An antibody against this site on Bifidobacterium acylphosphatase had to cover a surface made largely of loops, where exposed backbone and charged groups lay beside hydrophobic side chains. Burying such a patch means replacing hydrogen bonds to water while also fitting its nonpolar shapes.

Target sequence: MMSDEIIRVHAVVTGMVQGVGFRYFVVMKTRSIGGLSGWVRNRYDGSVEVEAQGPRGSVAQLISALKVGPRWSQVEHVQVREIPTEGDDGAGMGDGAGSKRGFRAGGGSRRAAEQADSFRVYPDA

Starting antibody Fv: VH: QVQLVQSGAEVKKPGASVKVSCKAFGYTFTGYNIHWVRQAPGQGLEWVGWIYPGNGDTKYAQKFQGRVTMTRDTSISTAYMELSRLRSDDTAVYYCARIVQIGEYFGLDVWGQGTMVTVSS VL: DIQMTQSPSSVSASVGDRVTIACRASQDISKYLNWYQQRPGKAPQLLIYAASTLQSGVPSRFSGSGSGTDFTLTINSLQPEDFATYYCQQEYTSYLTFGGGTKLEIK

This is the structural model for those sequences.
Amino acid sequence: MMSDEIIRVHAVVTGMVQGVGFRYFVVMKTRSIGGLSGWVRNRYDGSVEVEAQGPRGSVAQLISALKVGPRWSQVEHVQVREIPTEGDDGAGMGDGAGSKRGFRAGGGSRRAAEQADSFRVYPDA
Amino acid sequence: QVQLVQSGAEVKKPGASVKVSCKAFGYTFTGYNIHWVRQAPGQGLEWVGWIYPGNGDTKYAQKFQGRVTMTRDTSISTAYMELSRLRSDDTAVYYCARIVQIGEYFGLDVWGQGTMVTVSS
Amino acid sequence: DIQMTQSPSSVSASVGDRVTIACRASQDISKYLNWYQQRPGKAPQLLIYAASTLQSGVPSRFSGSGSGTDFTLTINSLQPEDFATYYCQQEYTSYLTFGGGTKLEIK
């Protein structure tokens, strides 16, 4: 059973989904579900883009919520793709005596205990 | 200071079209819906529709569907409402207003001064 | 469409009075209701949102209450500047609708 497996997804929501409170909706849903980190933003093509990481069950709940959207929205499609997780991907706590130089900028694994409630709204792209 | 400034009064004959402008100042124009609301002389407020300037998406009240077109020009922070096939009962003051989101709630927090459109035969 | 019914259509009152204005929605709209004040010759101004939350700068003599279908605007100790027309407006759907208005006149 892999319901507790940590996964990361990339989702693109299309339809009448901008100017309808969608980004606020996503942030509040992630808080309600719990255990999720990631971000949401508007795209210049009119879609809403979401990346979310957490337990598979929690990610599934978020995807189900994206298919509904907030009360002003009309969601036409949610395209979902699994992508590599962030934060634990081999940041070099390895051999070499745990040197401070064993981690690299951009690796992110040294960001201690990134909390699941660190969901952010990014600038439009 | 956040402000919406509308174009001046218009007098039209039945069957004509009118295009009202609404220029935004003091905030990020593309980030907030602009709603259009009209008020016939001595009457209440009637919602016409909204546009999201960020992508140009619109929604119109059913009674105006097919007669109203809302557009924007983001380079000059200006929204437009065009109403076609005018009738005498389209005589009204036309307002633009910005929607603001506060949590899950929406409200029209800044209004233009209004544009009187008179349709007379 | 959600119809908003205001009552009364007009009310006469004196400075210092307490006035209550009712708004009824044709369906449950939770707390997604706004109140606007429109002084003669002026654009409307947002007064209350979320049924009961005062907009910044609105005096505490104004209050809103209600949820679902029945809502009330109350003005305590009327001031001369409060003589205006008041509109409720639902934002439960993105197709906004307004009540017919209540004109508050000086007695």

All structures and outcomes here were computed, not measured, and real binding may differ. The prefixes H: and L: mark the binder's heavy and light chains, and unprefixed residues belong to the target. Numbering runs sequentially along each chain rather than following an antibody scheme.

## Round 1: L:Y32W+L:E91V

L:Y32 in CDR-L1 lay against R71, while L:E91 in CDR-L3 formed a salt bridge with R71 and backbone hydrogen bonds to R71 and W72. With both replaced, predicted target engagement fell far below that of the starting design, which remained the lead. No reliable pose emerged. Losing the charge pair was a plausible cause, though the bulkier tryptophan could have contributed.

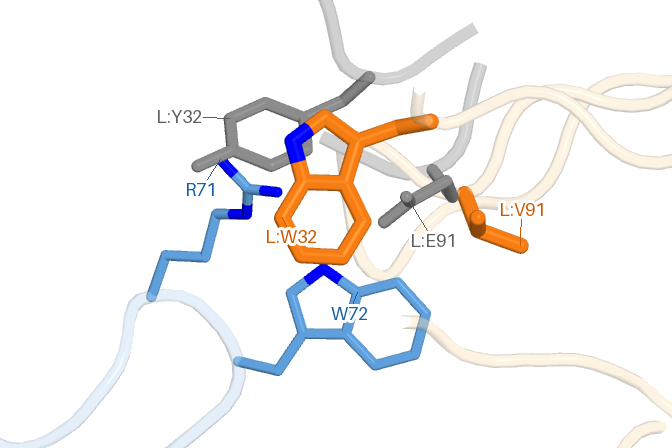
L:Y32W+L:E91V beside R71 and W72, with old side chains gray, new ones orange and target residues blue. The close-ups each come from a single predicted structure, whose polar contacts are dashed; a bond that most other predictions lack is treated as absent in the text.

## Round 2: H:Y32H

H:Y32 in CDR-H1 had no persistent contact with the target. The histidine variant was predicted to be affinity-enhancing and became the current lead. Histidine made no lasting contact either, so the contacts did not explain the gain.

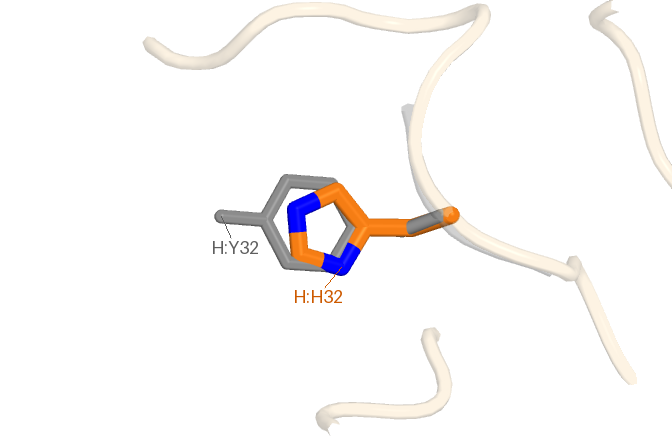
H:Y32H, with no target residue near enough to draw.

## Round 3: H:F106E

H:F106 in CDR-H3 rested against W72. In silico, the glutamate variant's affinity declined sharply relative to the current lead, and it was dropped. The model could not place it confidently, probably because a charged group was a poor replacement for a hydrophobic partner of the indole ring.

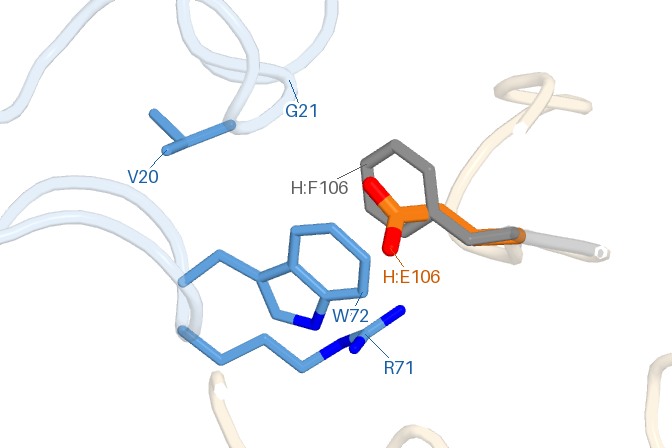
H:F106E laid onto the earlier pose, near V20, G21, R71 and W72.

## Round 4: H:Y52L+H:I99V

H:Y52 in CDR-H2 covered Q18 and G19 and hydrogen-bonded to N42, while H:I99 in CDR-H3 contacted W72. The pair reduced predicted engagement and was not kept. Leucine retained the packing but lost the hydrogen bond, and the shorter valine only grazed W72. Either loss may have outweighed a new contact between H:F106 and V20.

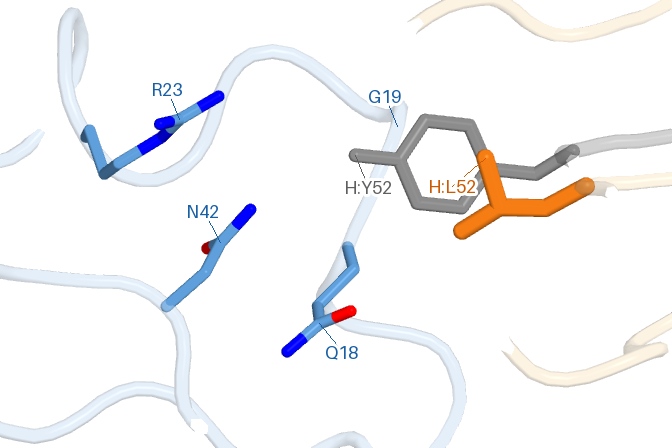
H:Y52L beside Q18, G19, R23 and N42.

## Round 5: H:N33T+H:Y105R

H:N33 in CDR-H1 hydrogen-bonded to the G19 backbone, and H:Y105 in CDR-H3 merely brushed R71. The variant was modelled as affinity-preserving, leaving the current lead in place. Threonine traded the hydrogen bond for packing against G19, perhaps an even exchange, while arginine stayed at the margin of R71.

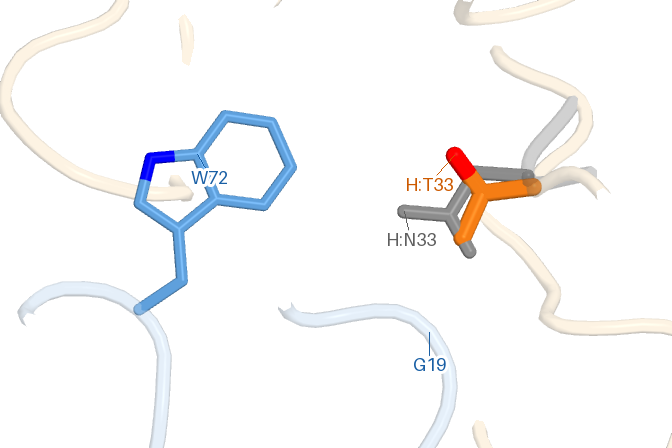
H:N33T near G19 and W72.

## Round 6: L:S94N

L:S94 in CDR-L3 sat against W72. The asparagine variant's computed affinity was on par with the current lead, which was retained. Asparagine kept that contact and added a hydrogen bond to the W72 backbone, but H:D57 and H:K59 lost touch with M16, possibly cancelling the benefit.

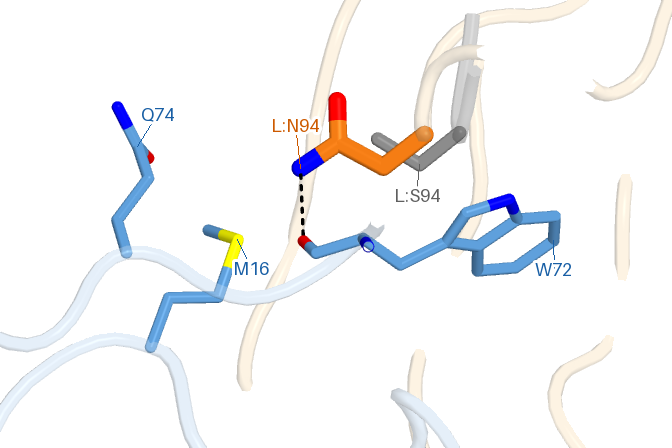
L:S94N with M16, W72 and Q74.

## Round 7: H:N55L+H:D57I

In CDR-H2, H:N55 hydrogen-bonded to Q18 and H:D57 lay against M16. Making both hydrophobic lowered expected engagement, so the current lead stood. Leucine contacted Q18 and Y44 without the hydrogen bond, and isoleucine scarcely reached M16 and Q18. The added nonpolar surface apparently found too little to cover.

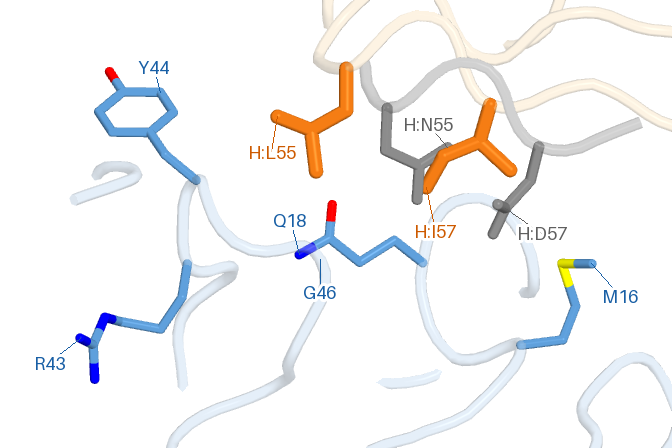
H:N55L+H:D57I near M16, Q18 and Y44.

## Round 8: H:N55H

Here H:N55, the hydrogen-bond partner of Q18, changed alone. The prediction classed the substitution as affinity-preserving, and it was not adopted. Histidine settled against D45 and G46 instead, suggesting that the Q18 bond was replaceable.

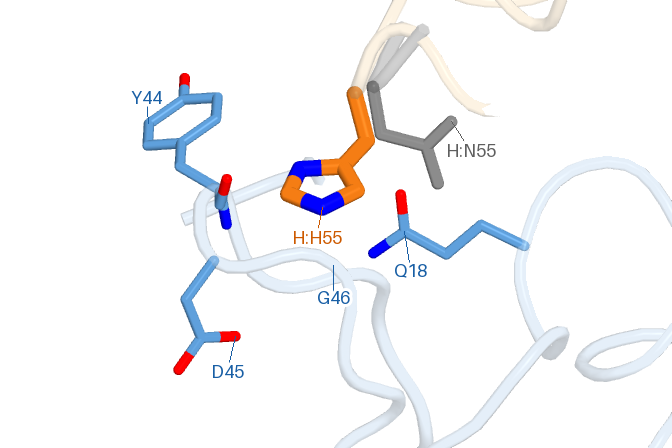
H:N55H among Q18, Y44, D45 and G46.

## Round 9: H:F106M+H:G107A

In CDR-H3, H:F106 contacted W72, while H:G107 had no regular target partner. In silico, the variant's affinity improved, and it became the current lead. Methionine reached both V20 and W72, and alanine remained without a steady contact. A flexible side chain that, unlike glutamate, stayed hydrophobic may have fitted better, or alanine may have stiffened the loop. Neither substitution was tested alone.

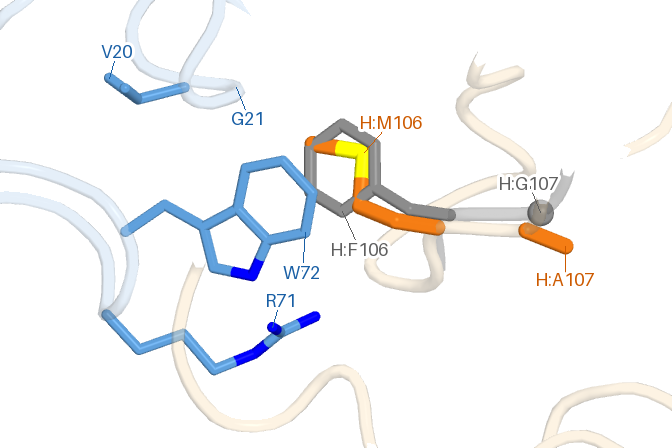
H:F106M+H:G107A near V20, G21, R71 and W72.

## Round 10: H:N33Q+L:Y95L

H:N33 touched G19 and hydrogen-bonded to its backbone, whereas L:Y95 in CDR-L3 made no consistent contact. Predicted engagement was greatly reduced, and the pair was discarded. Glutamine kept the bond but leaned on W72 instead of G19. Its extra length may have crowded the site, or replacing the tyrosine may have unsettled CDR-L3.

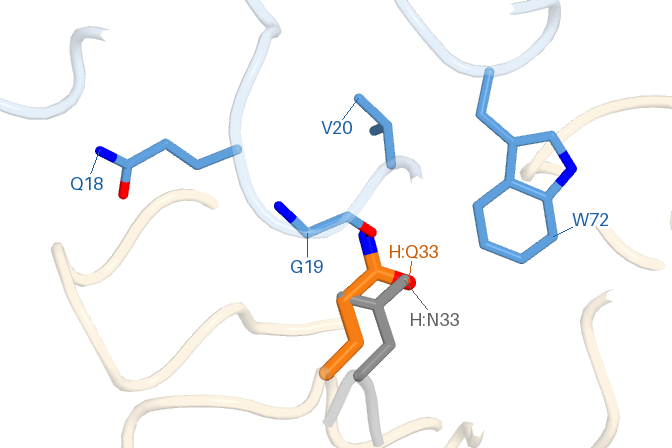
H:N33Q beside Q18, G19, V20 and W72.

## Round 11: H:N33T+L:Y32W

H:N33 held G19 by packing and a hydrogen bond, and L:Y32 flanked R71. The variant was modelled as affinity-lowering and was set aside. Threonine kept only the hydrogen bond, and tryptophan still met R71. Since threonine had been tolerated in round 5, the larger ring was the likelier cause, although the backgrounds differed.

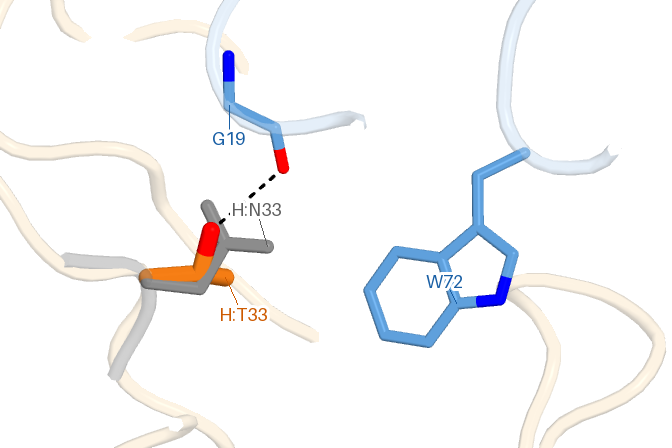
H:N33T beside G19 and W72.

## Round 12: H:G103V+L:L96V

H:G103 in CDR-H3 skimmed Y24, and L:L96 in CDR-L3 bordered W72. Computed affinity declined steeply, so the current lead was unchanged. The valines packed against Y24 and W72, respectively. W72 gained contacts with H:W50 and L:T93 but lost H:I99, while H:D57 left M16. A branched residue replacing glycine may have strained CDR-H3, or shortening the leucine may have disturbed the fit around W72.

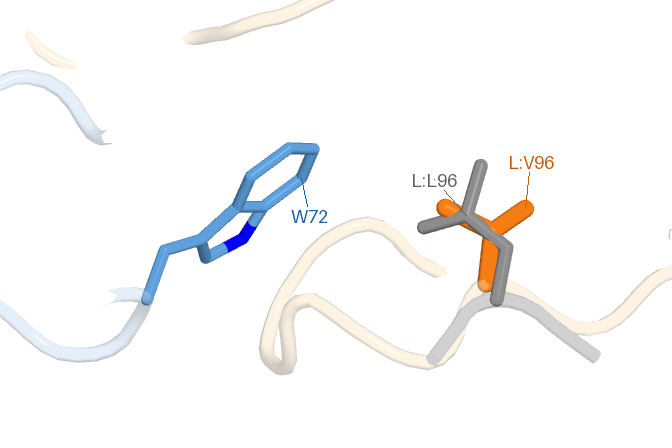
L:L96V beside W72.

## Round 13: H:G103E+L:Y32Q

H:G103 lay at the edge of Y24, and the ring of L:Y32 supported R71. These substitutions cut predicted engagement severely and were rejected. The binder took a different pose, with glutamine hydrogen-bonded to H77 and glutamate near the like-charged E82. Losing either the ring or the glycine could have destabilized the original arrangement.

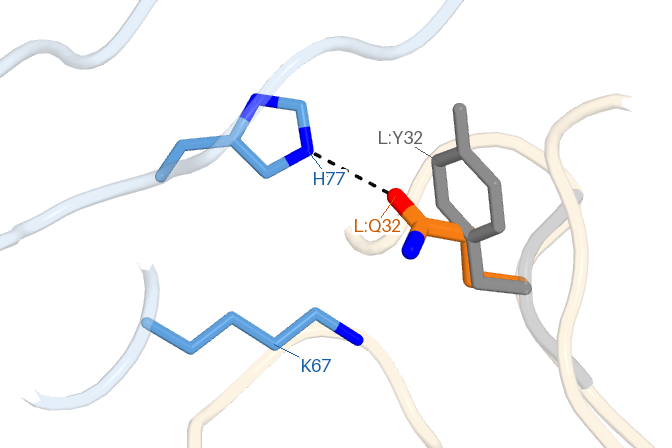
L:Y32Q near K67 and H77, with the old binder laid onto the new pose.

## Round 14: H:G103I+L:E91A

H:G103 made glancing contact with Y24, while L:E91 supplied the salt bridge to R71. The variant was predicted to be strongly affinity-lowering and was not carried forward. As in round 1, removal of the glutamate coincided with an uncertain pose. That implicated the salt bridge, though both rounds included a second substitution.

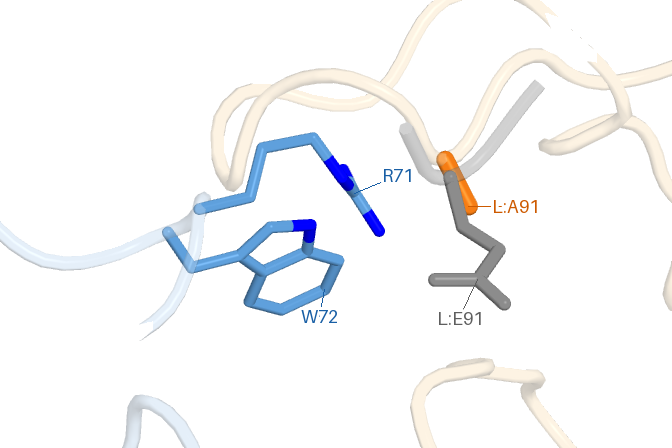
L:E91A beside R71 and W72.

## Round 15: H:H35A+L:Y32F

H:H35 in CDR-H1 touched W72, and L:Y32 lay along R71. In silico, affinity improved over the current lead, and both substitutions were kept. Alanine made no stable contact, while phenylalanine still covered R71. H:W50 switched from M16 to W72, L:Y92 added packing against R71, and L:T93 gained a backbone hydrogen bond to W72. Trimming these side chains may have let the target loop seat more closely, but their separate contributions were unresolved.

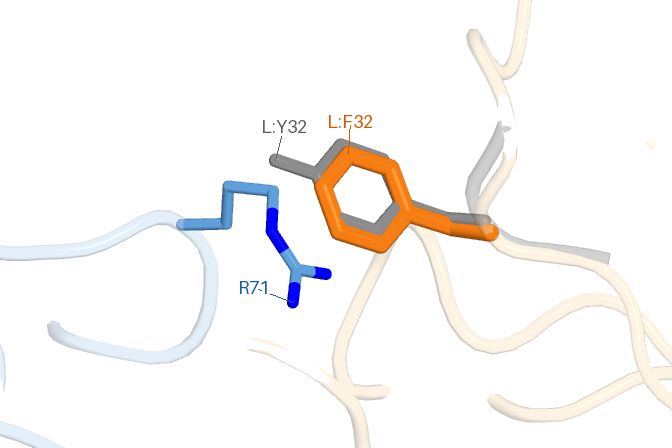
L:Y32F beside R71.

## The resulting design

The best design carried H:Y32H+H:H35A+H:F106M+H:G107A+L:Y32F. Its predicted affinity ranked far above that of the start, and its interface was modelled with confidence.

Final sequence: VH: QVQLVQSGAEVKKPGASVKVSCKAFGYTFTGHNIAWVRQAPGQGLEWVGWIYPGNGDTKYAQKFQGRVTMTRDTSISTAYMELSRLRSDDTAVYYCARIVQIGEYMALDVWGQGTMVTVSS VL: DIQMTQSPSSVSASVGDRVTIACRASQDISKFLNWYQQRPGKAPQLLIYAASTLQSGVPSRFSGSGSGTDFTLTINSLQPEDFATYYCQQEYTSYLTFGGGTKLEIK

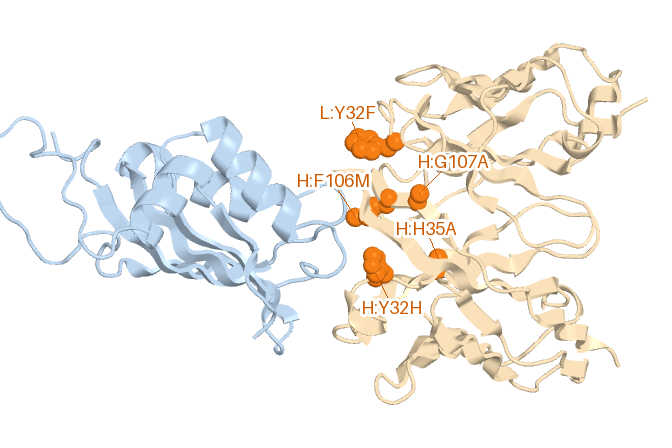
The whole final complex, with the target pale blue, the binder pale orange and side chains differing from the start as orange spheres.

The predictions favored a binder that enclosed R71 and W72. For R71, that meant an acidic partner at L:E91, a single aromatic ring at L:F32 and backbone hydrogen bonds from both CDR3 loops. For W72, it meant hydrophobic walls from H:W50, H:I99, H:M106 and L:L96, accompanied by small residues at H:A35 and H:A107. Around Q18 and G19, they favored a compact polar side chain at H:N33 and a hydrogen-bonding aromatic at H:Y52. Histidine was preferred at H:H32 despite lacking a steady contact, while H:N55 and L:S94 each tolerated a polar alternative.

The clearest thing to avoid was a negative charge in place of H:M106. On the less certain evidence of paired substitutions, the predictions also disfavored removing the acid at L:E91, replacing H:G103, lengthening H:N33, shortening H:I99 or L:L96, and making the polar CDR-H2 tip hydrophobic.